The binder covers a surface of short strands, neighbouring loops and a little helix on an RNHCP domain-containing protein, where hydrophobic side chains lie among charged ones. It is an antibody Fv with a heavy chain (HC) and a light chain (LC), each numbered sequentially rather than by an antibody scheme. All structures and binding outcomes here are computational estimates, and none has been measured.

Target: MSHSGTPISRLSTFTCVRCGLTVCVTTPDAVPRTHCPNCLAGRHGRCDARTHPIAVAVQRDGDWMLIHRCTGCDRLEAGPVASDDNQLLLIRIAVKPLAQPPFPLEHLAHL

Starting antibody, the first working design: VH: QVQLVQSGAEVKKPGASVKVSCKAFGYTSTSHRMHWVRQAPGQGLEWVGWISIDDGKTNYAQKFQGRVTMTRDTSISTAYMELSRLRSDDTAVYYCARAIGELPILSIWGQGTMVTVSS VL: DIQMTQSPSSVSASVGDRVTIACRASESIDLFLNWYQQRPGKAPQLLIYAATRLQSGVPSRFSGSGSGTDFTLTINSLQPEDFATYYCQQGQSSPFTFGGGTKLEIK

Modelled complex:
């Protein structure tokens, strides 16, 4: 399944090869999925390798975006968070840089 | 305050190798990549590669593949870049720079190490 | 490899001026564009990441805009300490290439 914006899915479901979850190819918001809602892993449309989630970006309007890194070509992709995505894993990914910051914690207090 | 402190300037002859060190102070985390960037005199910035501090994986620009080796020693918070078969056009300041995790956002830079290659 | 083209290569301006520096990528890099300032004789410092987000400690007179292939760094009300060279860098995919730089000189 390509992530490149095929407008009508030819498949009704797919099974995540990482965690085994079988899900509808569209999100509850009726858009094509870019990743598994359970483990947040994806496939990279350019090179067909797996992608894994590495970061969450919070946009100015408060919307979250999920950043994946392709394991095959190392390319980063930003995409929307789906309404049924695993919230615990999203939070873990979002807070991981703060728990292991590249700078002293007292510097964060100035933000 | 996090700092990256690099080893001192080096003068080398063509064909030799150089190994630059980059020691981190002010934190203990290994969940990041260290990037290396060089700058020839009067020129712009050129990306050399990165090393993942937690597992030692590397990614090198094709131009340096086969001549560069990046390593790290987590027990002393130090990353290394070794460049072999030096040529005069390798003369540059070599910087280490810490990324934000796996994101190639270079938030903290070392002071640079001048490597001069002359016969 | 993704080529990054900066313009202008140099600019001369007065304190208080508004300066705009452009950066163009040879293919879409989405939001993955960073800006660095390098003062003479010093290492580069991160100014802006993800095209628009100011790094901690960076004055609000700096701003970034753009997405896709066309990006802009703007300095409002130029100060004497802003005399430096500015580089864009794409963070989409390795090699993480830099623009050629824009040298800002004060008249």
């Amino acid at each position: 399944m390509s992530h490149s914006g095929t407008p009508i899915s030819r498949l009704s479901t797919f099974t995540c090869v990482r965690c085994g979850l079988t899900v509808c190819v569209t999100t509850p918001d009726a858009v094509p999925r870019t990743h598994c809602p359970n483990c947040l892993a994806g496939r990279h449309g350019r090179c067909d390798a797996r992608t894994h989630p590495i970061a969450v970006a919070v946009q100015r309007d408060g919307d979250w975006m999920l950043i994946h890194r392709c394991t095959g070509c190392d390319r980063l992709e930003a995409g929307p968070v789906a309404s049924d995505d695993n919230q615990l894993l999203l939070i873990r990914i979002a807070v991981k840089p703060l728990a292991q910051p590249p700078f002293p914690l007292e510097h964060l207090a100035h933000l | 305050q996090v700092q990256l402190v690099q080893s001192g300037a080096e003068v080398k002859k063509p064909g030799a190798s150089v190994k630059v060190s980059c020691k981190a102070f002010g934190y203990t985390s290994t969940s990041h990549r260290m990037h290396w960037v060089r700058q020839a005199p009067g020129q712009g910035l050129e990306w050399v590669g990165w090393i993942s501090i937690d597992d030692g994986k590397t990614n090198y620009a094709q131009k340096f593949q086969g001549r560069v080796t990046m390593t790290r020693d987590t027990s002393i918070s130090t990353a290394y870049m070794e460049l072999s078969r030096l040529r005069s056009d390798d003369t540059a300041v070599y910087y280490c720079a810490r990324a934000i995790g796996e994101l190639p956002i270079l938030s903290i830079w070392g002071q640079g190490t001048m490597v001069t290659v002359s016969s | 490899d993704i080529q990054m083209t900066q313009s202008p290569s140099s600019v001369s301006a007065s304190v208080g001026d508004r300066v705009t520096i452009a950066c163009r990528a040879s293919e879409s890099i989405d939001l993955f564009l960073n800006w660095y300032q390098q003062r003479p004789g010093k290492a580069p410092q991160l100014l802006i990441y993800a095209a628009t987000r100011l790094q901690s400690g960076v004055p609000s007179r700096f701003s970034g805009s753009g997405s896709g292939t066309d990006f802009t760094l703007t300095i409002n009300s130029l100060q004497p300490e802003d005399f430096a060279t500015y580089y864009c860098q794409q963070g989409q995919s390795s090699p993480f290439t830099f623009g050629g730089g824009t040298k800002l000189e004060i008249k």

## HC 31, HC 32 and LC 92

What happens with aspartate in place of HC Ser31, tyrosine in place of HC His32 and aspartate in place of LC Gln92? Ser31 hydrogen-bonds to target Gln100, while His32 has no stable partner. Gln92, in CDR-L3, rests against target Arg75 and hydrogen-bonds to the backbone of target Leu76.

The variant is predicted to bind far worse and is dropped. It cannot be docked reliably, so contacts offer no explanation.

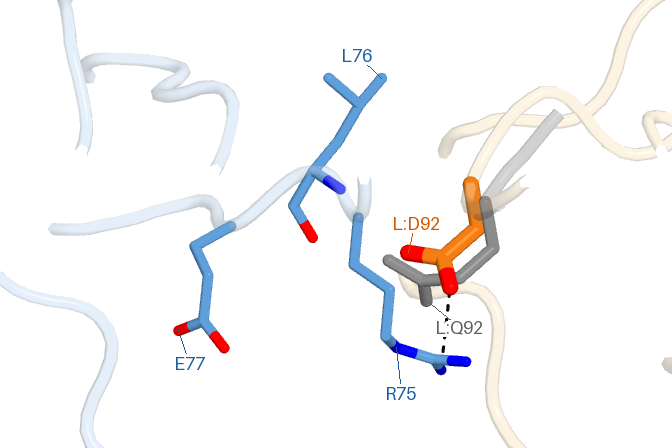
Aspartate (orange) in place of LC Gln92 (gray), with target Arg75, Leu76 and Glu77 (blue). These views use one predicted model apiece and draw its polar contacts as dashes; some don't hold up in repeat predictions, and the text doesn't count them.

## HC 107 and LC 92

What if aspartate in place of LC Gln92 comes with proline in place of HC Ser107, which grazes target Pro102?

Another large predicted loss follows, again without a dependable pose. The shared aspartate is a suspect, though it is not isolated.

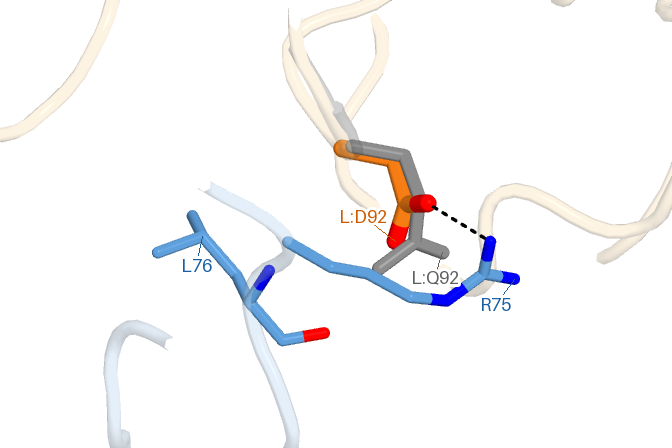
Aspartate in place of LC Gln92, with target Arg75 and Leu76 and the old binder overlaid on the new pose.

## HC 98 and LC 32

How about lysine in place of HC Arg98 and serine in place of LC Phe32? Arg98 leans on target Pro102, and Phe32, in CDR-L1, covers target Ile67, Leu76, Glu77 and Ala78.

This pair underperforms badly in silico, and its placement is uncertain. Serine probably cannot replace the ring's broad hydrophobic contact.

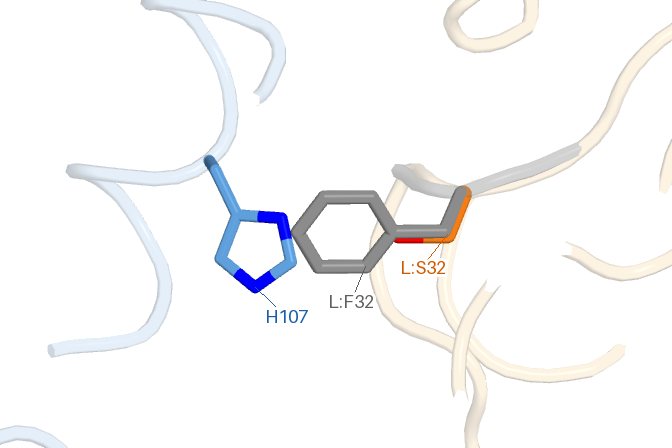
Serine in place of LC Phe32, with target His107 and the old binder overlaid on the new pose.

## HC 50 and LC 92

What comes of asparagine in place of HC Trp50, which brushes target Asp74, and tryptophan in place of LC Gln92, beside target Arg75 and Leu76?

Binding is predicted to weaken sharply, and no reliable pose emerges. Tryptophan may be too bulky at LC 92, or the HC ring may be missed.

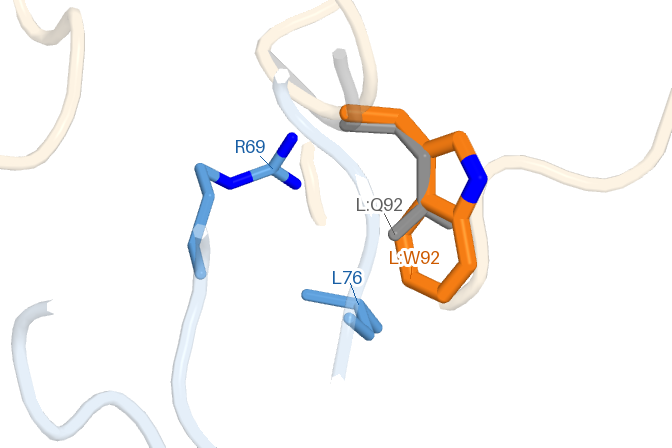
Tryptophan in place of LC Gln92, with target Arg69 and Leu76 and the old binder overlaid on the new pose.

## HC 31 and LC 94

What about aspartate in place of HC Ser31, the partner of target Gln100, with proline in place of LC Ser94, which has no lasting contact?

The variant outperforms the start in silico and becomes the working design. Asp31 keeps the hydrogen bond, Pro94 meets target Asp74, and in the shifted pose HC Trp50 hydrogen-bonds to Asp74. Proline may stiffen CDR-L3 helpfully, but either mutation could contribute.

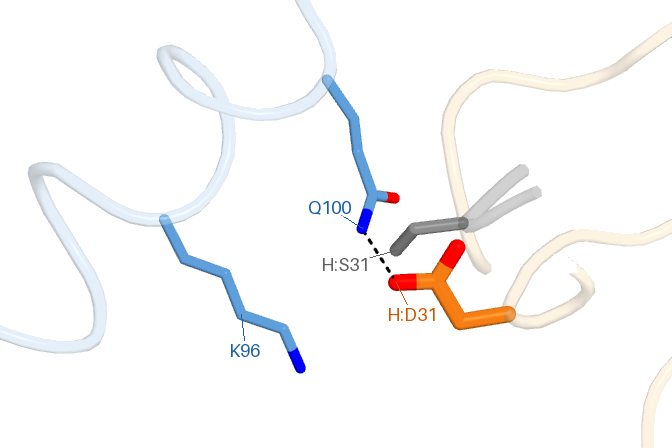
Aspartate in place of HC Ser31, with target Lys96 and Gln100.

## HC 103, LC 30 and LC 52

What follows from aspartate in place of HC Leu103, serine in place of LC Asp30 and isoleucine in place of LC Thr52? Leu103, in CDR-H3, nestles against target Ile54, Ala55 and Phe103. Asp30 and Thr52 skim target Ala78 and Arg60, respectively.

The result is a predicted loss. Ile52 gains contact with target Gln59 and Arg60, but the pose shifts, Asp103 hardly reaches the target and HC Pro104 leaves target Leu76. A charge likely suits this hydrophobic patch poorly.

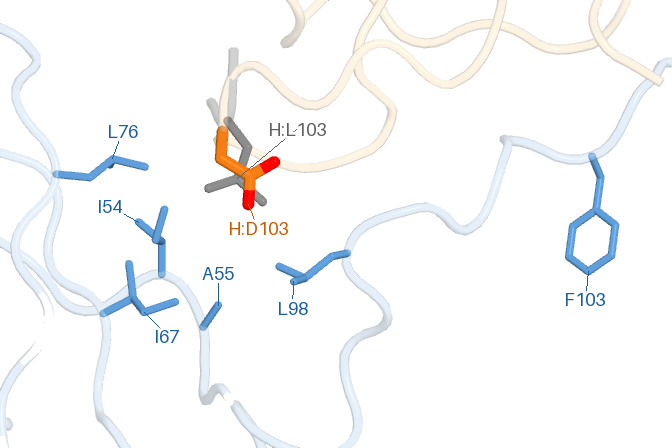
Aspartate in place of HC Leu103, with target Ile54, Ala55, Leu76 and Phe103.

## HC 29 and LC 49

What changes with glycine in place of HC Ser29, which makes no steady contact, and asparagine in place of LC Tyr49, a framework residue lying against target Phe103 and Pro104?

Predicted binding is about the same, and the working design stays. Neither new residue engages the target, suggesting that the tyrosine's contact is dispensable.

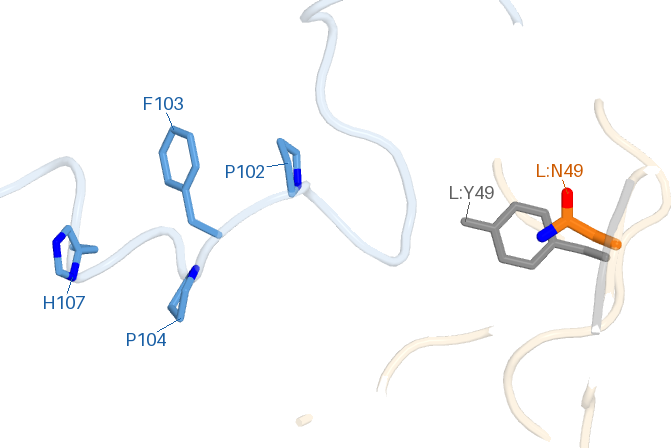
Asparagine in place of LC Tyr49, with target Pro102, Phe103, Pro104 and His107.

## HC 107 and LC 96

How does proline in place of HC Ser107 fare alongside histidine in place of LC Phe96? Ser107 now has no regular partner, and Phe96 only grazes target Asp74.

This variant is predicted to bind more tightly, and both mutations carry forward. Neither new residue holds a target contact, although LC Thr52 settles against target Arg60. The effect may be indirect, through loop shape.

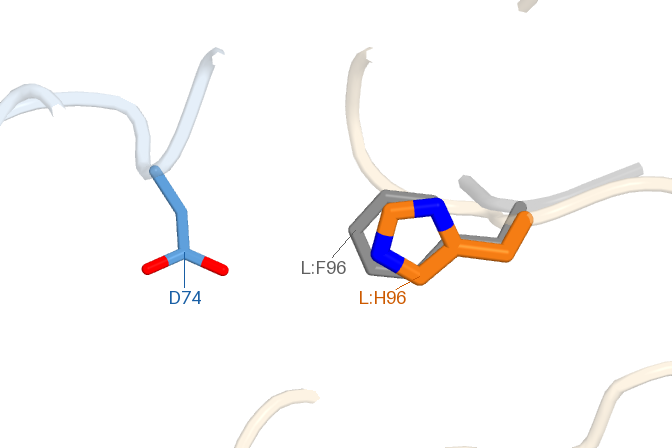
Histidine in place of LC Phe96, with target Asp74.

## HC 98 and HC 100

What do lysine in place of HC Arg98 and tyrosine in place of HC Ile100 bring? Both original CDR-H3 residues lightly touch target Gln100.

The variant roughly ties in silico and is not kept. Tyr100 lies against target Pro101 and Pro102, but HC Leu103 loses target Ala55 and LC Thr52 loses target Arg60, perhaps cancelling the benefit. Lysine's tolerance here points to LC Ser32 as the likelier trouble in their earlier pairing.

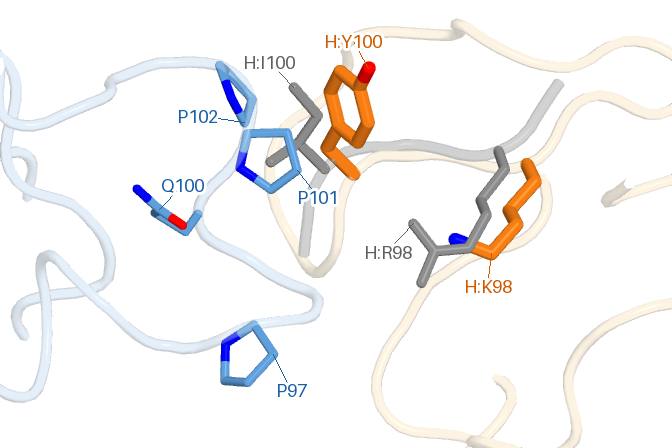
Tyrosine in place of HC Ile100 and lysine in place of HC Arg98, with target Gln100, Pro101 and Pro102.

## HC 53, LC 51 and LC 92

What of threonine in place of both HC Ile53 and LC Ala51, plus isoleucine in place of LC Gln92? Only Gln92 engages the target, hydrogen-bonding to its Arg75 and Leu76.

Predicted binding hardly moves, so the working design stands. The threonines find no partners. Ile92 gives up the side-chain hydrogen bonds but keeps the packing against Arg75 and the backbone-to-backbone bond with Leu76, which may be what matters most.

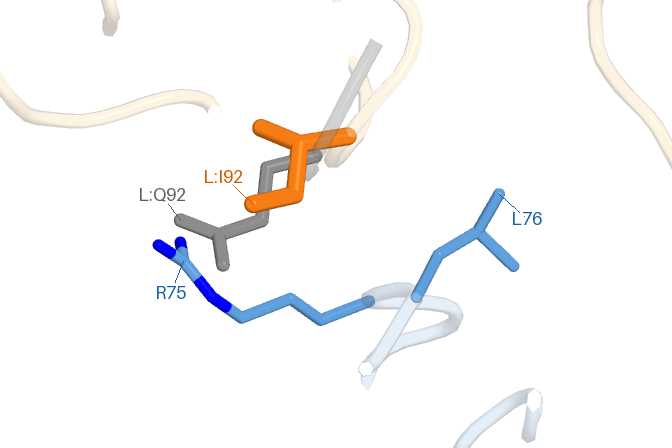
Isoleucine in place of LC Gln92, with target Arg75 and Leu76.

## HC 27 and LC 94

What happens with tryptophan in place of HC Tyr27, which lacks a stable contact, and glutamate in place of LC Pro94, which sits against target Asp74?

The pair is predicted to bind far more weakly, with no trustworthy pose. Glutamate might repel Asp74 while also loosening the loop.

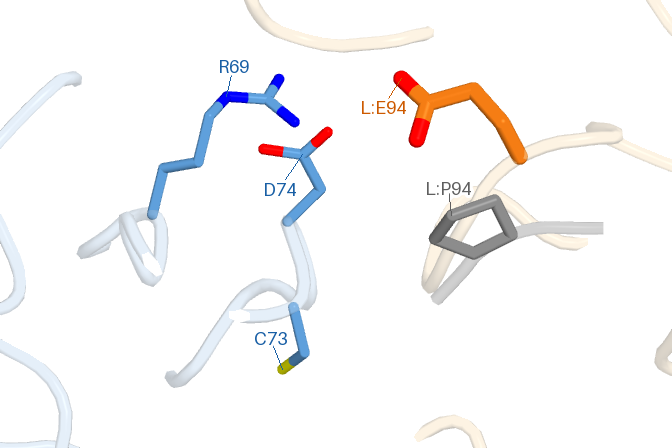
Glutamate in place of LC Pro94, with target Arg69, Cys73 and Asp74.

## HC 98 and LC 32 again

How about glutamine in place of HC Arg98, which brushes target Gln100, and aspartate in place of LC Phe32, which spans target Ile67 and Leu76 through Ala78?

The predicted loss is large, and the pose is uncertain. Putting a charge where a ring covered mostly hydrophobic surface is a plausible cause.

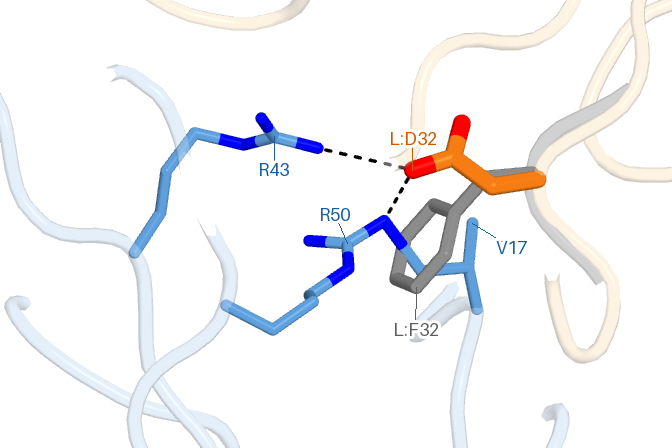
Aspartate in place of LC Phe32, with target Val17, Arg43 and Arg50 and the old binder overlaid on the new pose.

## HC 32, LC 52 and LC 92

What results from tyrosine in place of HC His32, serine in place of LC Thr52 and aspartate in place of LC Gln92? His32 has no steady partner, Thr52 contacts target Arg60, and Gln92 bonds to target Arg75 and Leu76.

The variant underperforms heavily in silico. In the shifted pose, Ser52 scarcely reaches Arg60 and LC Leu31 loses target Met65, though salt bridges form from Asp92 to Arg75 and from HC Asp31 to target Lys96. Every variant with Asp92 shows a large predicted loss, perhaps because stripping water from its charge costs more than a bridge repays.

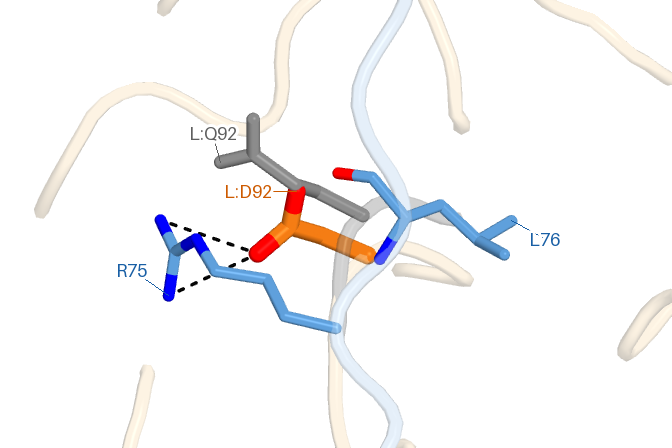
Aspartate in place of LC Gln92, with target Arg75 and Leu76.

## HC 33 and LC 32

What about glutamine in place of HC Arg33 and valine in place of LC Phe32? Arg33 forms a salt bridge with target Asp74, close to the like charge of target Arg69. Phe32 covers the patch around target Ile67.

Together they are predicted to weaken binding greatly. The binder shifts, leaving Gln33 grazing Arg69 and Val32 grazing target Phe103, while HC Lys57 takes over the bridge to Asp74. Valine is probably too small to stand in for the ring, though losing Arg33 may also matter.

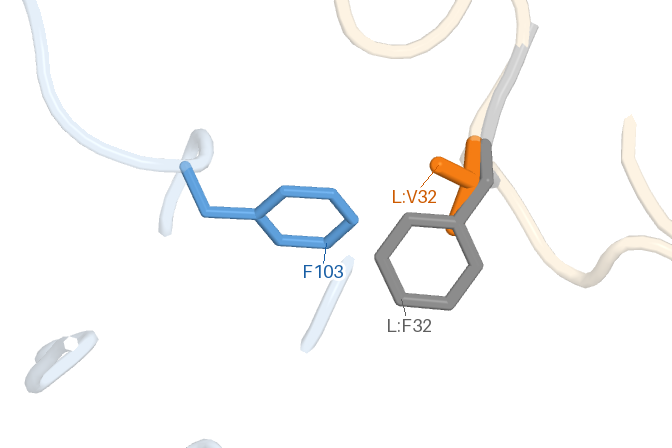
Valine in place of LC Phe32, with target Phe103 and the old binder overlaid on the new pose.

## HC 27, HC 32 and LC 31

What comes of asparagine in place of HC Tyr27, tyrosine in place of HC His32 and phenylalanine in place of LC Leu31? Only Leu31 has a steady contact, with target Met65.

This is a predicted gain, and it becomes the working design. Phe31 spreads over target Ala57, Ile67 and Ala78, while Asn27 and Tyr32 brush target Pro101 and Gln100, respectively. HC Val2 and Pro107 meet target Pro101 and Pro102, and HC Asp31 bridges to target Lys96, although LC contacts with target Glu77 and Arg60 lapse. The larger LC side chain may cover the hydrophobic strands more fully, but no mutation can be credited alone.

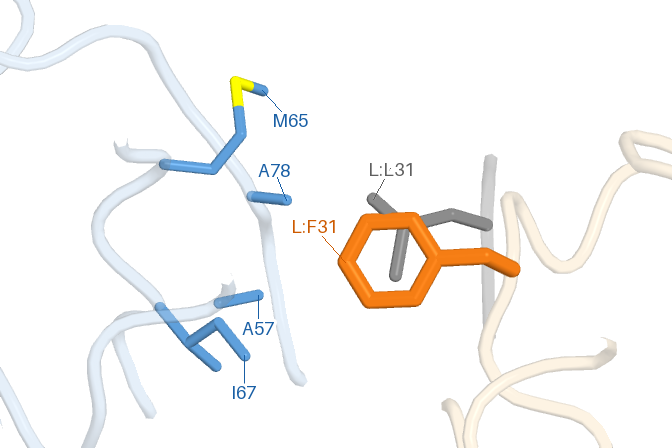
Phenylalanine in place of LC Leu31, with target Ala57, Met65, Ile67 and Ala78.

## What this target wants

That last variant is the best overall and is predicted to bind far better than the start. It carries HC Asn27, Asp31, Tyr32 and Pro107, and LC Phe31, Pro94 and His96.

Final antibody: VH: QVQLVQSGAEVKKPGASVKVSCKAFGNTSTDYRMHWVRQAPGQGLEWVGWISIDDGKTNYAQKFQGRVTMTRDTSISTAYMELSRLRSDDTAVYYCARAIGELPILPIWGQGTMVTVSS VL: DIQMTQSPSSVSASVGDRVTIACRASESIDFFLNWYQQRPGKAPQLLIYAATRLQSGVPSRFSGSGSGTDFTLTINSLQPEDFATYYCQQGQSPPHTFGGGTKLEIK

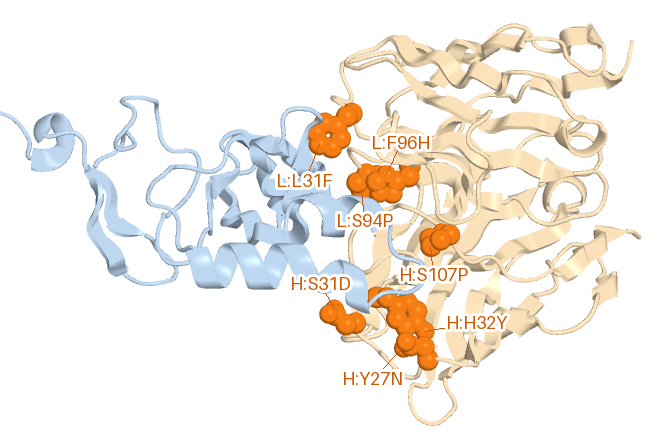
The final complex, with the target pale blue, the binder pale orange and side chains that differ from the start as orange spheres.

The predictions favor hydrophobic cover for the target's strands: aromatic rings at LC 31 and 32 over target Ile67 and Ala78, HC Leu103 on target Ile54 and Ala55, and HC Pro104 on target Leu76. At LC 92 they favor a neutral, medium-sized residue, glutamine or isoleucine, that preserves the backbone bond to target Leu76.

Around that core, the best model pairs charges: HC Asp31 with target Lys96, HC Arg33 with target Asp74, HC Glu102 with target Arg69, and LC Glu27 with target Arg75. HC Trp50 and LC Pro94 also contact target Asp74, and HC Pro107 rests on target Pro102.

The predictions disfavor smaller residues at LC 32, aspartate or tryptophan at LC 92, and acidic residues at HC 103 or LC 94. Because mutations always come in groups here, each of these preferences remains an inference.